Side-chain substitutions in an antibody Fv modelled against HypA

The surface that this antibody Fv covers is made of a short helical stretch, neighbouring strands and a glycine-rich loop. It belongs to the hydrogenase maturation nickel metallochaperone HypA from Candidatus Desantisbacteria, and the sequence used may be one domain of that protein. All structures and outcomes described here are computed, not measured, with each effect judged at the predicted interface.

Target sequence: MHEIGIAKGILKKALELATSSKKSKKVIKIKVKAGIGEMIIGDSLQFAFSRLAKGTAAAGAEIELEEFEGVGISIESVELEE

Starting Fv: VH: QVQLVQSGAEVKKPGSSVKVSCKASGGTFSNSLISWVRQAPGQGLEWMGWILTSNGKTNYAQKFQGRVIITADESSNTAYMELNSLKSEDTAVYYCAKHQLEPDGFHDYYTVLALDIWGQGTMVTVSS VL: DIVLTQTPLSLPVSLGDQASISCRSSQSLKNSNGNDNLHWYLQKPGQSPKLLIYKVSERASGVPDRFSGSGSGTDFTLKISRVEAEDLGVYFCSQGLRRLRTTFGAGTKLELK

Co-folded model of the target and the binder:
Amino acid sequence: MHEIGIAKGILKKALELATSSKKSKKVIKIKVKAGIGEMIIGDSLQFAFSRLAKGTAAAGAEIELEEFEGVGISIESVELEE
Amino acid sequence: QVQLVQSGAEVKKPGSSVKVSCKASGGTFSNSLISWVRQAPGQGLEWMGWILTSNGKTNYAQKFQGRVIITADESSNTAYMELNSLKSEDTAVYYCAKHQLEPDGFHDYYTVLALDIWGQGTMVTVSS
Amino acid sequence: DIVLTQTPLSLPVSLGDQASISCRSSQSLKNSNGNDNLHWYLQKPGQSPKLLIYKVSERASGVPDRFSGSGSGTDFTLKISRVEAEDLGVYFCSQGLRRLRTTFGAGTKLELK
């Protein structure tokens, strides 16, 4: 399950960043850069992420996907609630 | 250095299917972008599609959508191209080729560039 | 898909001549990093295509310096400063920019007069 596996990795990293502060903060938006060759469907990724994120600090967070002419996936930024 | 070795020539009847294999040796297909390109006798190069071996996702040229199936088996370092409902116009040499991947920063990002490693080609003849 | 138009389709030469081959794209080939996604291959009779030049001007490993590429955006040129017998064959330009979908020019046959 391609998007499910990616969503798990994104969730894990986002929660690590959210808990690195003195308080756990709610994750609002996650910017992801992905190569077009990964063939990620943004809506499918968002759906998988939303299901995995239930009950966590990242519940309801938006995935913003930016594509480029290559391969590879990385989290570019995580927006936390102030 | 990776080499791509393809399966042998095939003679097929119209309406049948063909499956050509492409095996990497001297390296691996891990995290590779592999294209299939064909060339009819006396003609130019025609891109058919690619596969990203890490996730099995494919992208096909519109002309072949619905007739071509590209797959990869990472454990055997082999990619496959299957073309269905063959016609005489499908008589061609079929090549597999590997894309260059150029690092894009210090993350696991790679820009996709040219086809730098080509298989030897597989002649497929479709005749009654 | 992006259309590549090569000219000429046939280029008769004498050994030692300079040769020039043009590739024109229907759209800009500049990627998000500012590099043009245009490549050149040589196919000798009975052989697989071989990469000559990638990213407009970068020579592939083992390619002699008499081969050079130039251009930007939509207009690209491959030059051979002094044609040798081993250079005879069909030259193709290619791109794989939009959605990583590859297209090829129709080819230019470099042949003796």
């Amino acid at each position: 399950m391609h998007e499910i596996g990616i969503a798990k990795g994104i969730l894990k990293k986002a929660l690590e960043l959210a808990t690195s502060s003195k308080k756990s903060k709610k994750v609002i938006k996650i910017k992801v850069k992905a190569g077009i060759g990964e063939m990620i469907i943004g809506d499918s990724l968002q759906f998988a992420f939303s299901r995995l994120a239930k009950g966590t600090a990242a519940a309801g967070a938006e995935i913003e996907l930016e594509e480029f002419e290559g391969v590879g996936i990385s989290i570019e930024s995580v927006e936390l609630e102030e | 250095q990776v080499q791509l070795v393809q399966s042998g020539a095939e003679v097929k009847k119209p309406g049948s299917s063909v499956k050509v294999s492409c095996k990497a040796s001297g390296g691996t297909f891990s995290n590779s972008l592999i294209s299939w390109v064909r060339q009819a006798p006396g003609q130019g190069l025609e891109w058919m599609g690619w596969i990203l071996t890490s996730n099995g996702k494919t992208n096909y040229a519109q002309k072949f959508q619905g007739r071509v199936i590209i797959t990869a088996d990472e454990s055997s370092n082999t990619a496959y191209m299957e073309l269905n409902s063959l016609k005489s116009e499908d008589t061609a040499v079929y090549y597999c080729a590997k894309h260059q991947l150029e690092p894009d920063g210090f993350h696991d990002y790679y820009t996709v560039l040219a086809l730098d490693i080509w298989g030897q080609g597989t002649m497929v003849t479709v005749s009654s | 898909d992006i259309v590549l138009t090569q000219t000429p389709l046939s280029l008769p030469v004498s050994l030692g001549d300079q040769a020039s081959i043009s590739c024109r794209s229907s759209q800009s080939l500049k990627n998000s990093n500012g590099n043009d996604n245009l490549h050149w291959y040589l196919q000798k009779p009975g052989q697989s295509p071989k990469l000559l030049i990638y990213k407009v001007s970068e020579r592939a490993s083992g390619v002699p310096d008499r081969f050079s590429g130039s251009g930007s955006g939509t207009d690209f040129t491959l030059k051979i400063s002094r044609v040798e017998a081993e250079d005879l064959g069909v030259y193709f330009c290619s791109q794989g920019l939009r959605r990583l979908r590859t297209t090829f020019g129709a080819g230019t046959k470099l042949e003796l007069k």

Numbering is sequential along each chain, and antibody residues are labelled heavy or light. At the start, heavy CDR-H2 lies against target H2 and G37 to M39, while CDR-H3 follows the target loop from E69 to V71 and reaches the adjoining strands. The light chain gathers around target E69. Each trial is compared with the working design, the best found up to that point.

Trial 1 makes heavy T111S in CDR-H3, where the threonine only grazes target E69 and G70. The variant is predicted to bind about as tightly, and the working design is unchanged. Serine has no lasting target contact, while light R99 gains a backbone hydrogen bond to target E69. The threonine methyl group probably contributes little.

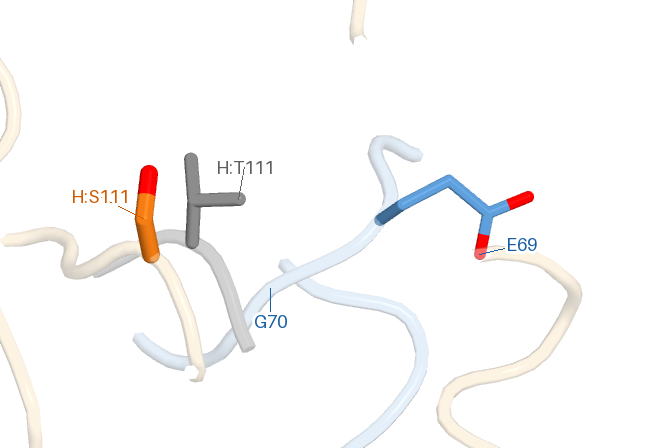
Heavy T111S beside target E69 and G70, with the old side chain in gray, the new one in orange and target residues in blue. These views use one predicted model apiece and draw its polar contacts as dashes; only those that persist from model to model count as bonds in the text.

Trial 2 combines heavy W50Y + light L97K. The CDR-H2 tryptophan rests on target G37 and M39, and the CDR-L3 leucine on target E69. The pair is predicted to bind more weakly and is dropped. No reliable pose emerges, so contacts cannot explain the result.

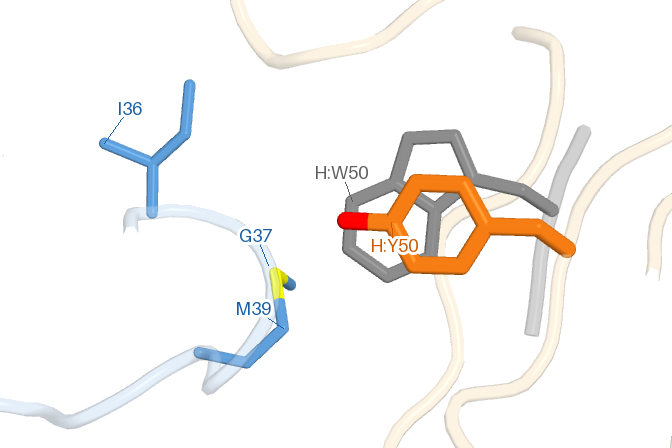
Heavy W50Y with target I36, G37 and M39.

Trial 3 tests heavy Y109L in CDR-H3. The tyrosine lies against target K33, F68 and S74 and hydrogen-bonds to target E76. This variant is predicted to bind much more tightly and becomes the working design. Leucine gives up the hydrogen bond but keeps the packing and extends it to target G72 and I73, while heavy D104 settles against target F68. A compact nonpolar side chain probably fits closer to the strand than the long aromatic one.

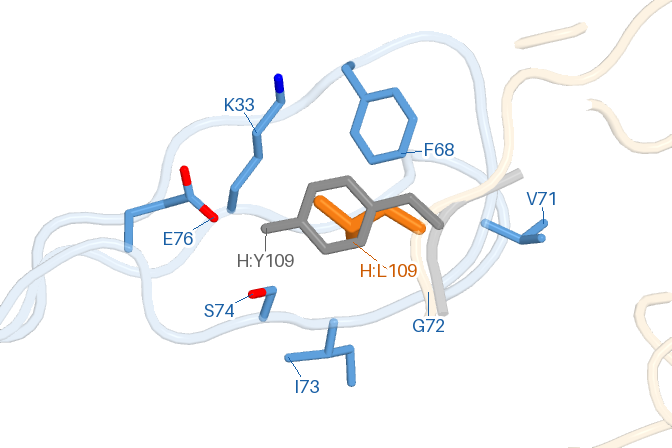
Heavy Y109L among target K33, F68, V71, G72, I73, S74 and E76.

Trial 4 pairs heavy N55Y + heavy L101I. The CDR-H2 asparagine touches target H2 and hydrogen-bonds to the backbone of target E38, and the CDR-H3 leucine contacts target V71. The pair is predicted to bind much more weakly and is discarded. Its placement on the target is uncertain, and the two effects cannot be separated.

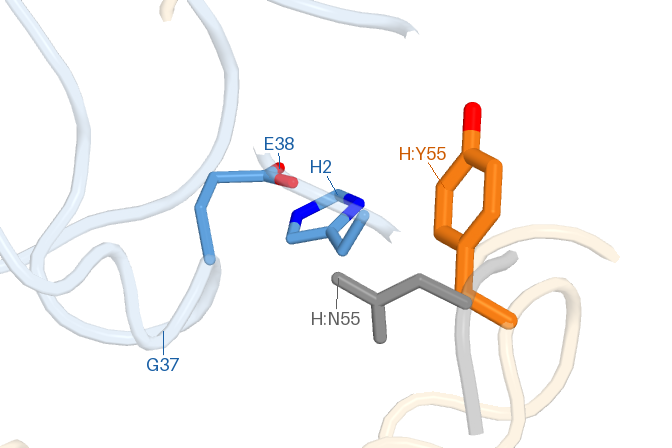
Heavy N55Y near target H2, G37 and E38.

In trial 5, the substitutions are heavy V112F + light N31Y. The CDR-H3 valine forms a main-chain hydrogen bond with target E69 and covers target G70, while the CDR-L1 asparagine leans on target E69. Predicted to bind more weakly, the variant is set aside. Phenylalanine keeps the valine's contacts and adds target V71, and tyrosine hydrogen-bonds to target E69. Heavy N55 gains target M39, but heavy W50 loses target G37 and M39, and heavy L52 loses target E38. The added bulk may tilt CDR-H2 off the helical stretch.

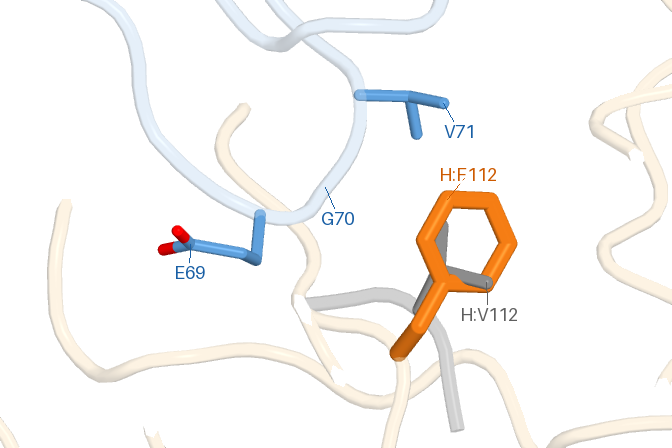
Heavy V112F against target E69, G70 and V71.

Trial 6 introduces heavy D104N + light L100I. The CDR-H3 aspartate forms a salt bridge with target K33 and touches target F68, and the CDR-L3 leucine spans target I36 and E69. Together they give a design predicted to bind far more weakly, and neither is kept. Asparagine lacks the salt bridge and only brushes target F68, while isoleucine retains target I36 but loses E69. This trial alone cannot apportion the cost.

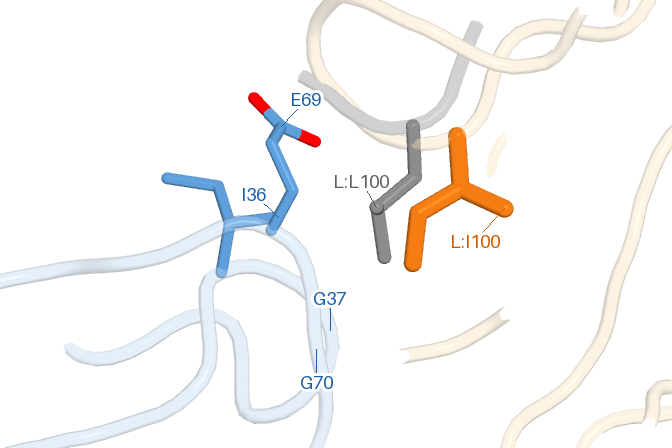
Light L100I with target I36, G37, E69 and G70.

Trial 7 makes heavy L101G, removing a side chain that sits on target V71. The variant is predicted to bind much more weakly, so leucine stays. Glycine holds no target contact, heavy N55 loses its hydrogen bond to the target E38 backbone, and heavy K57 leaves target H2. The leucine likely supplies a hydrophobic contact that also steadies the seating of CDR-H2.

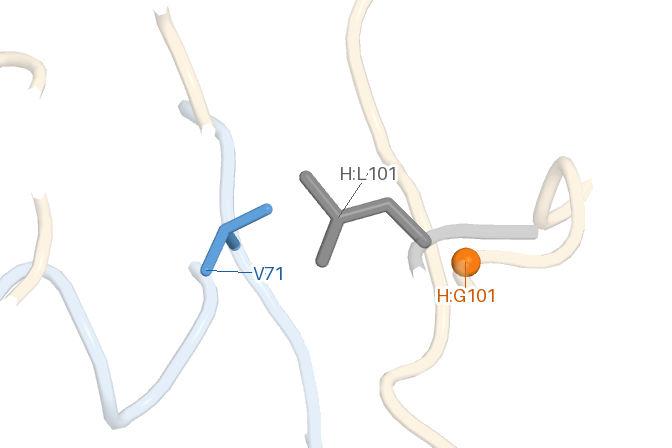
Heavy L101G next to target V71.

Trial 8 joins heavy L52N + light N37L. The CDR-H2 leucine contacts target E38 and V71, whereas the CDR-L1 asparagine has no persistent target partner. The pair is predicted to bind more tightly, and both enter the working design. Heavy N52 hydrogen-bonds to the backbone of target G37, heavy N55 gains a hydrogen bond to target E38, and light L37 just reaches target E69. Small amides plausibly suit the exposed polar groups of the helical stretch, although neither substitution is tested alone.

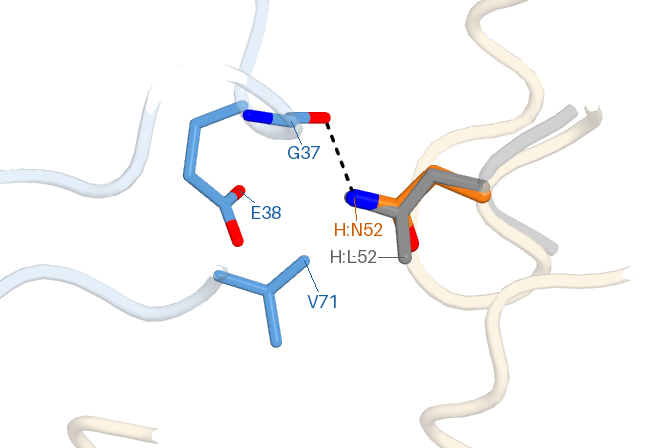
Heavy L52N with target G37, E38 and V71.

Trial 9 alters CDR-L1 with light S32F + light L37G. The serine hydrogen-bonds to target E69 through both backbone and side chain, and the leucine skims the same residue. This combination is predicted to bind more weakly and is not retained. Phenylalanine keeps the backbone bond and meets target F68, while glycine loses contact. The aromatic packing may not repay the loss of the hydroxyl and the leucine.

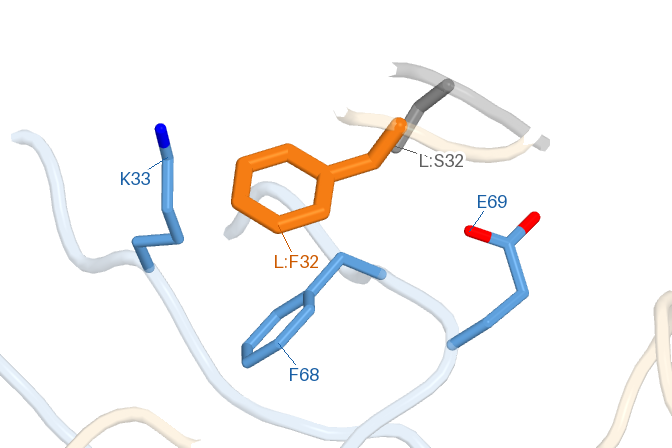
Light S32F near target K33, F68 and E69.

Trial 10 tests heavy V112T, at the valine that covers target G70 and bonds to the target E69 main chain. The variant is predicted to bind far more weakly, and valine is kept. Threonine preserves both contacts and adds target V71, so the contacts do not explain the drop. Because the two side chains are similar in shape, the cost may come from burying a hydroxyl in place of a methyl group.

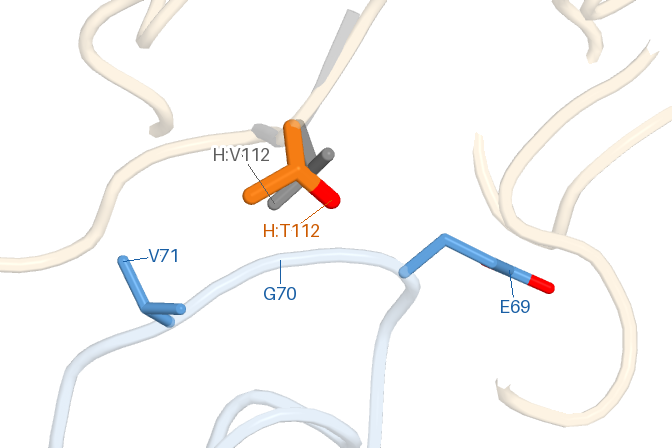
Heavy V112T against target E69, G70 and V71.

Trial 11 makes heavy D104G, at the aspartate that pairs with target K33 and touches target F68. The result is predicted to bind more weakly and is dropped. Glycine has no stable target contact, and heavy N55 loses target H2. Removing the whole side chain may leave CDR-H3 too flexible.

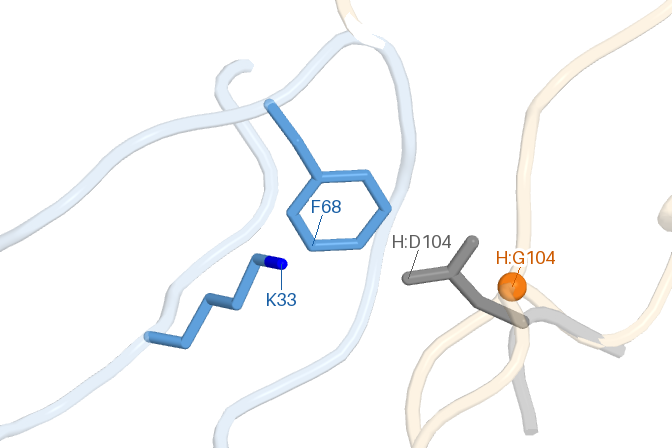
Heavy D104G with target K33 and F68.

Trial 12 gives the same aspartate, with its contacts to target K33 and F68, the substitution heavy D104N. Predicted binding is essentially unchanged, and the working design keeps aspartate. Asparagine forms no salt bridge and only grazes target F68, so the charge appears less important than having a side chain here. This also points to light L100I as the likelier cause of the loss in trial 6, although the working design has changed since then.

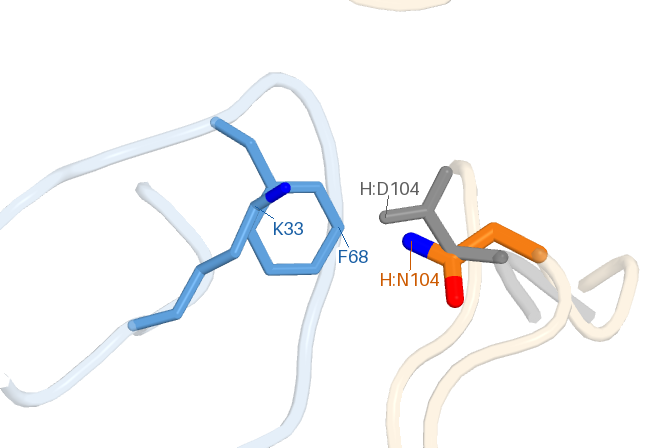
Heavy D104N with target K33 and F68.

Trial 13 combines heavy L101W + heavy V112Y, replacing the leucine on target V71 and the valine at target E69 and G70. The variant is predicted to bind much more weakly and is discarded. It has no dependable pose; crowding of the target loop by the large rings is only a possibility.

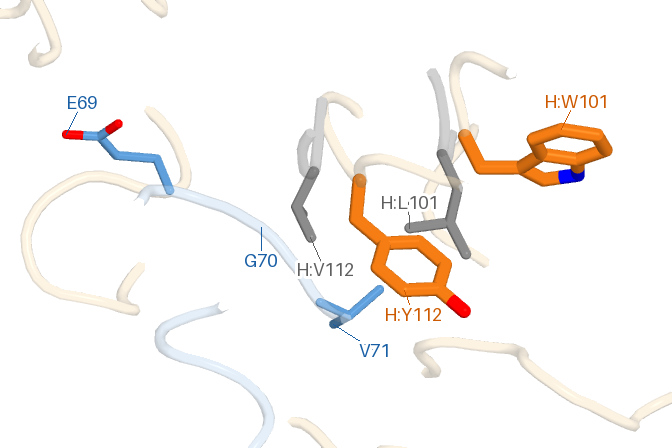
Heavy V112Y + heavy L101W laid onto the earlier design's pose, with target E69, G70 and V71.

Trial 14 makes light L37D + light L97Y. Both leucines border target E69, light L37 only faintly. Predicted to bind far more weakly, this pair is not carried forward. The pose is again unresolved, although an aspartate near the target glutamate could be repelled.

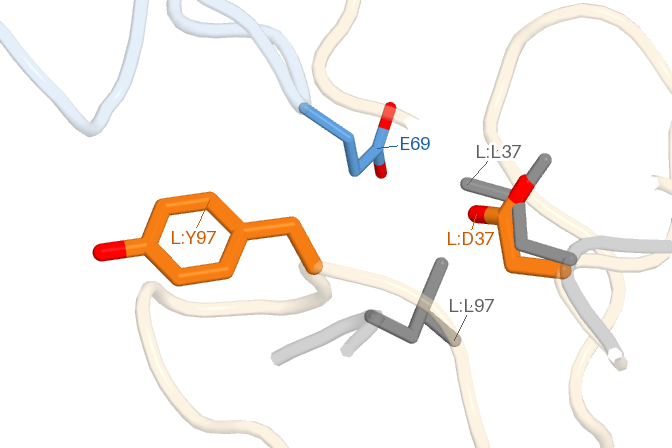
Light L97Y + light L37D laid onto the earlier design's pose, with target E69.

Trial 15 pairs heavy K57R + light L97Y. The CDR-H2 lysine lies on target H2 and M39, and the leucine on target E69. The design is predicted to bind more weakly and is set aside. Arginine forms a salt bridge with target E3, touches target M39 and hydrogen-bonds to its backbone. Tyrosine stays on target E69 and light R99 gains a backbone hydrogen bond there, but light N31 and S32 lose their hold on that residue. Displacement of CDR-L1 may outweigh the new interactions.

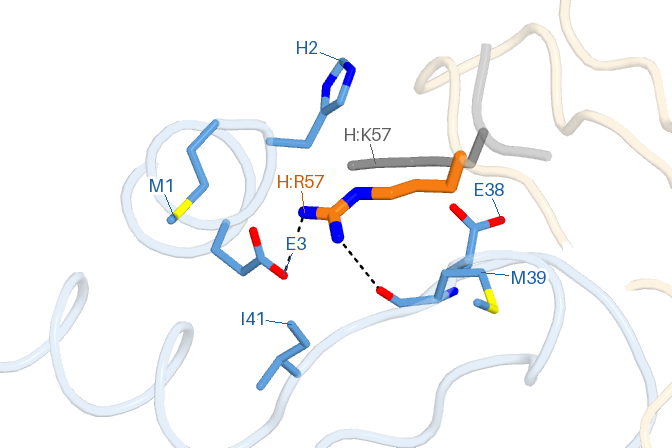
Heavy K57R among target M1, H2, E3, E38, M39 and I41.

Trial 16 introduces heavy D108N + heavy T111H in CDR-H3. The aspartate lightly touches target V71 to I73, and the threonine target F68 to G70. This pair is predicted to bind more tightly and joins the working design. Asparagine remains peripheral, while histidine rests against target F68, which heavy D104 now leaves. Ring packing and the removal of negative charge near an acidic surface could each contribute.

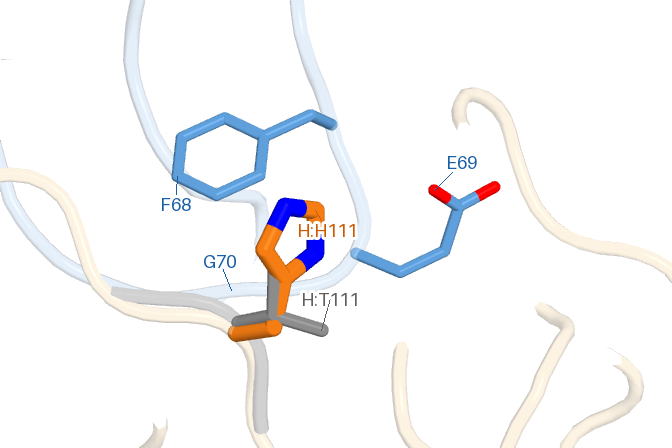
Heavy T111H beside target F68, E69 and G70.

Trial 17 tests heavy L109I + light R99K. The leucine contacts target K33, F68 and G72 to S74, and the CDR-L3 arginine lies on target I36. The variant is predicted to bind more weakly, so both residues stay as they were. Isoleucine reaches the same partners and heavy F106 gains target K33, but lysine only brushes target I36. Either the thinner contact or the altered branching could be responsible.

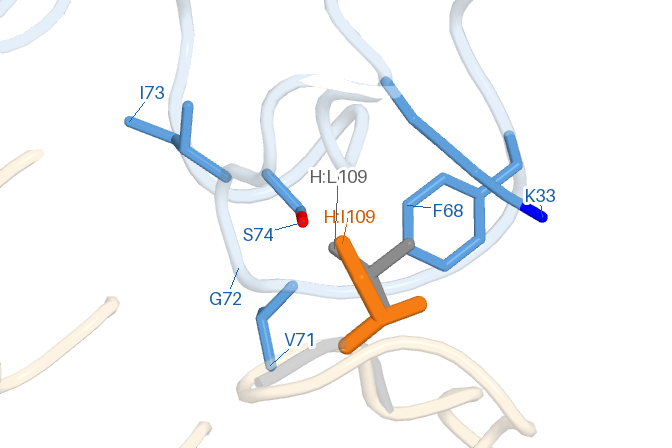
Heavy L109I among target K33, F68, V71, G72, I73 and S74.

Trial 18 makes heavy Y110M + light R99V. The CDR-H3 tyrosine forms a main-chain hydrogen bond with target V71, and the arginine contacts target I36. The pair is predicted to bind more weakly and is dropped. Methionine keeps the bond and adds packing on target V71, and valine still meets target I36, leaving the decline unexplained by contacts.

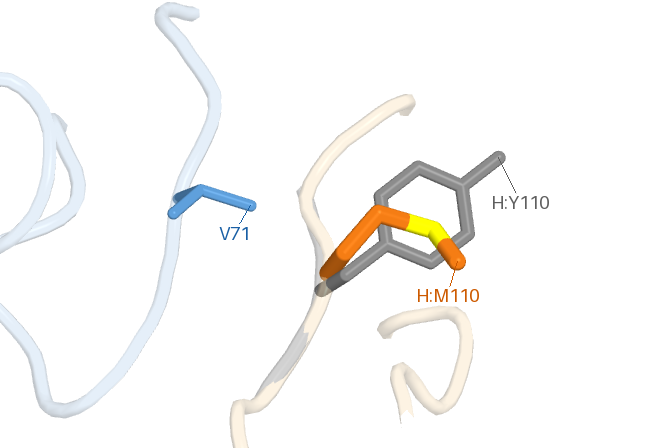
Heavy Y110M next to target V71.

The best design overall is the one from trial 16, carrying heavy L52N + heavy D108N + heavy Y109L + heavy T111H + light N37L. It has a confidently modelled interface and is predicted to bind much more tightly than the starting Fv.

Final Fv: VH: QVQLVQSGAEVKKPGSSVKVSCKASGGTFSNSLISWVRQAPGQGLEWMGWINTSNGKTNYAQKFQGRVIITADESSNTAYMELNSLKSEDTAVYYCAKHQLEPDGFHNLYHVLALDIWGQGTMVTVSS VL: DIVLTQTPLSLPVSLGDQASISCRSSQSLKNSNGNDLLHWYLQKPGQSPKLLIYKVSERASGVPDRFSGSGSGTDFTLKISRVEAEDLGVYFCSQGLRRLRTTFGAGTKLELK

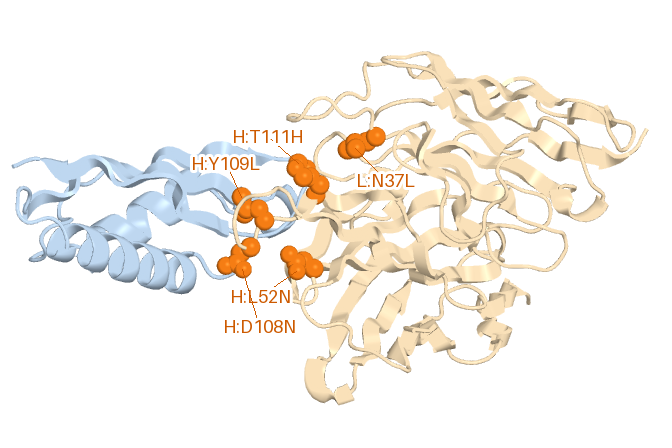
The final complex, with the target in pale blue, the Fv in pale orange and side chains that differ from the start as orange spheres.

Against this target, the predictions favor a CDR-H3 that pairs its main chain with target E69 and V71 through heavy V112 and Y110, supported by modest nonpolar side chains. The clearest preferences are leucine at heavy 109 against target F68 and the adjoining strand, leucine at heavy 101 on target V71, and valine at heavy 112 over target G70. Histidine at heavy 111, asparagine at heavy 52 and 108, and leucine at light 37 are favored as members of pairs. Heavy 104 appears to need a side chain, but not necessarily a charge.

The favored design also keeps heavy W50 and N55 on the target helical stretch, light R99 and L100 on target I36, and light N31, S32 and L97 around target E69. The predictions argue against glycine at heavy 101 or 104 and against threonine at heavy 112. Less directly, they disfavor new large aromatic side chains or added negative charge around target E69 to V71, and local gains that cost CDR-H2 or CDR-L1 its hold on the target.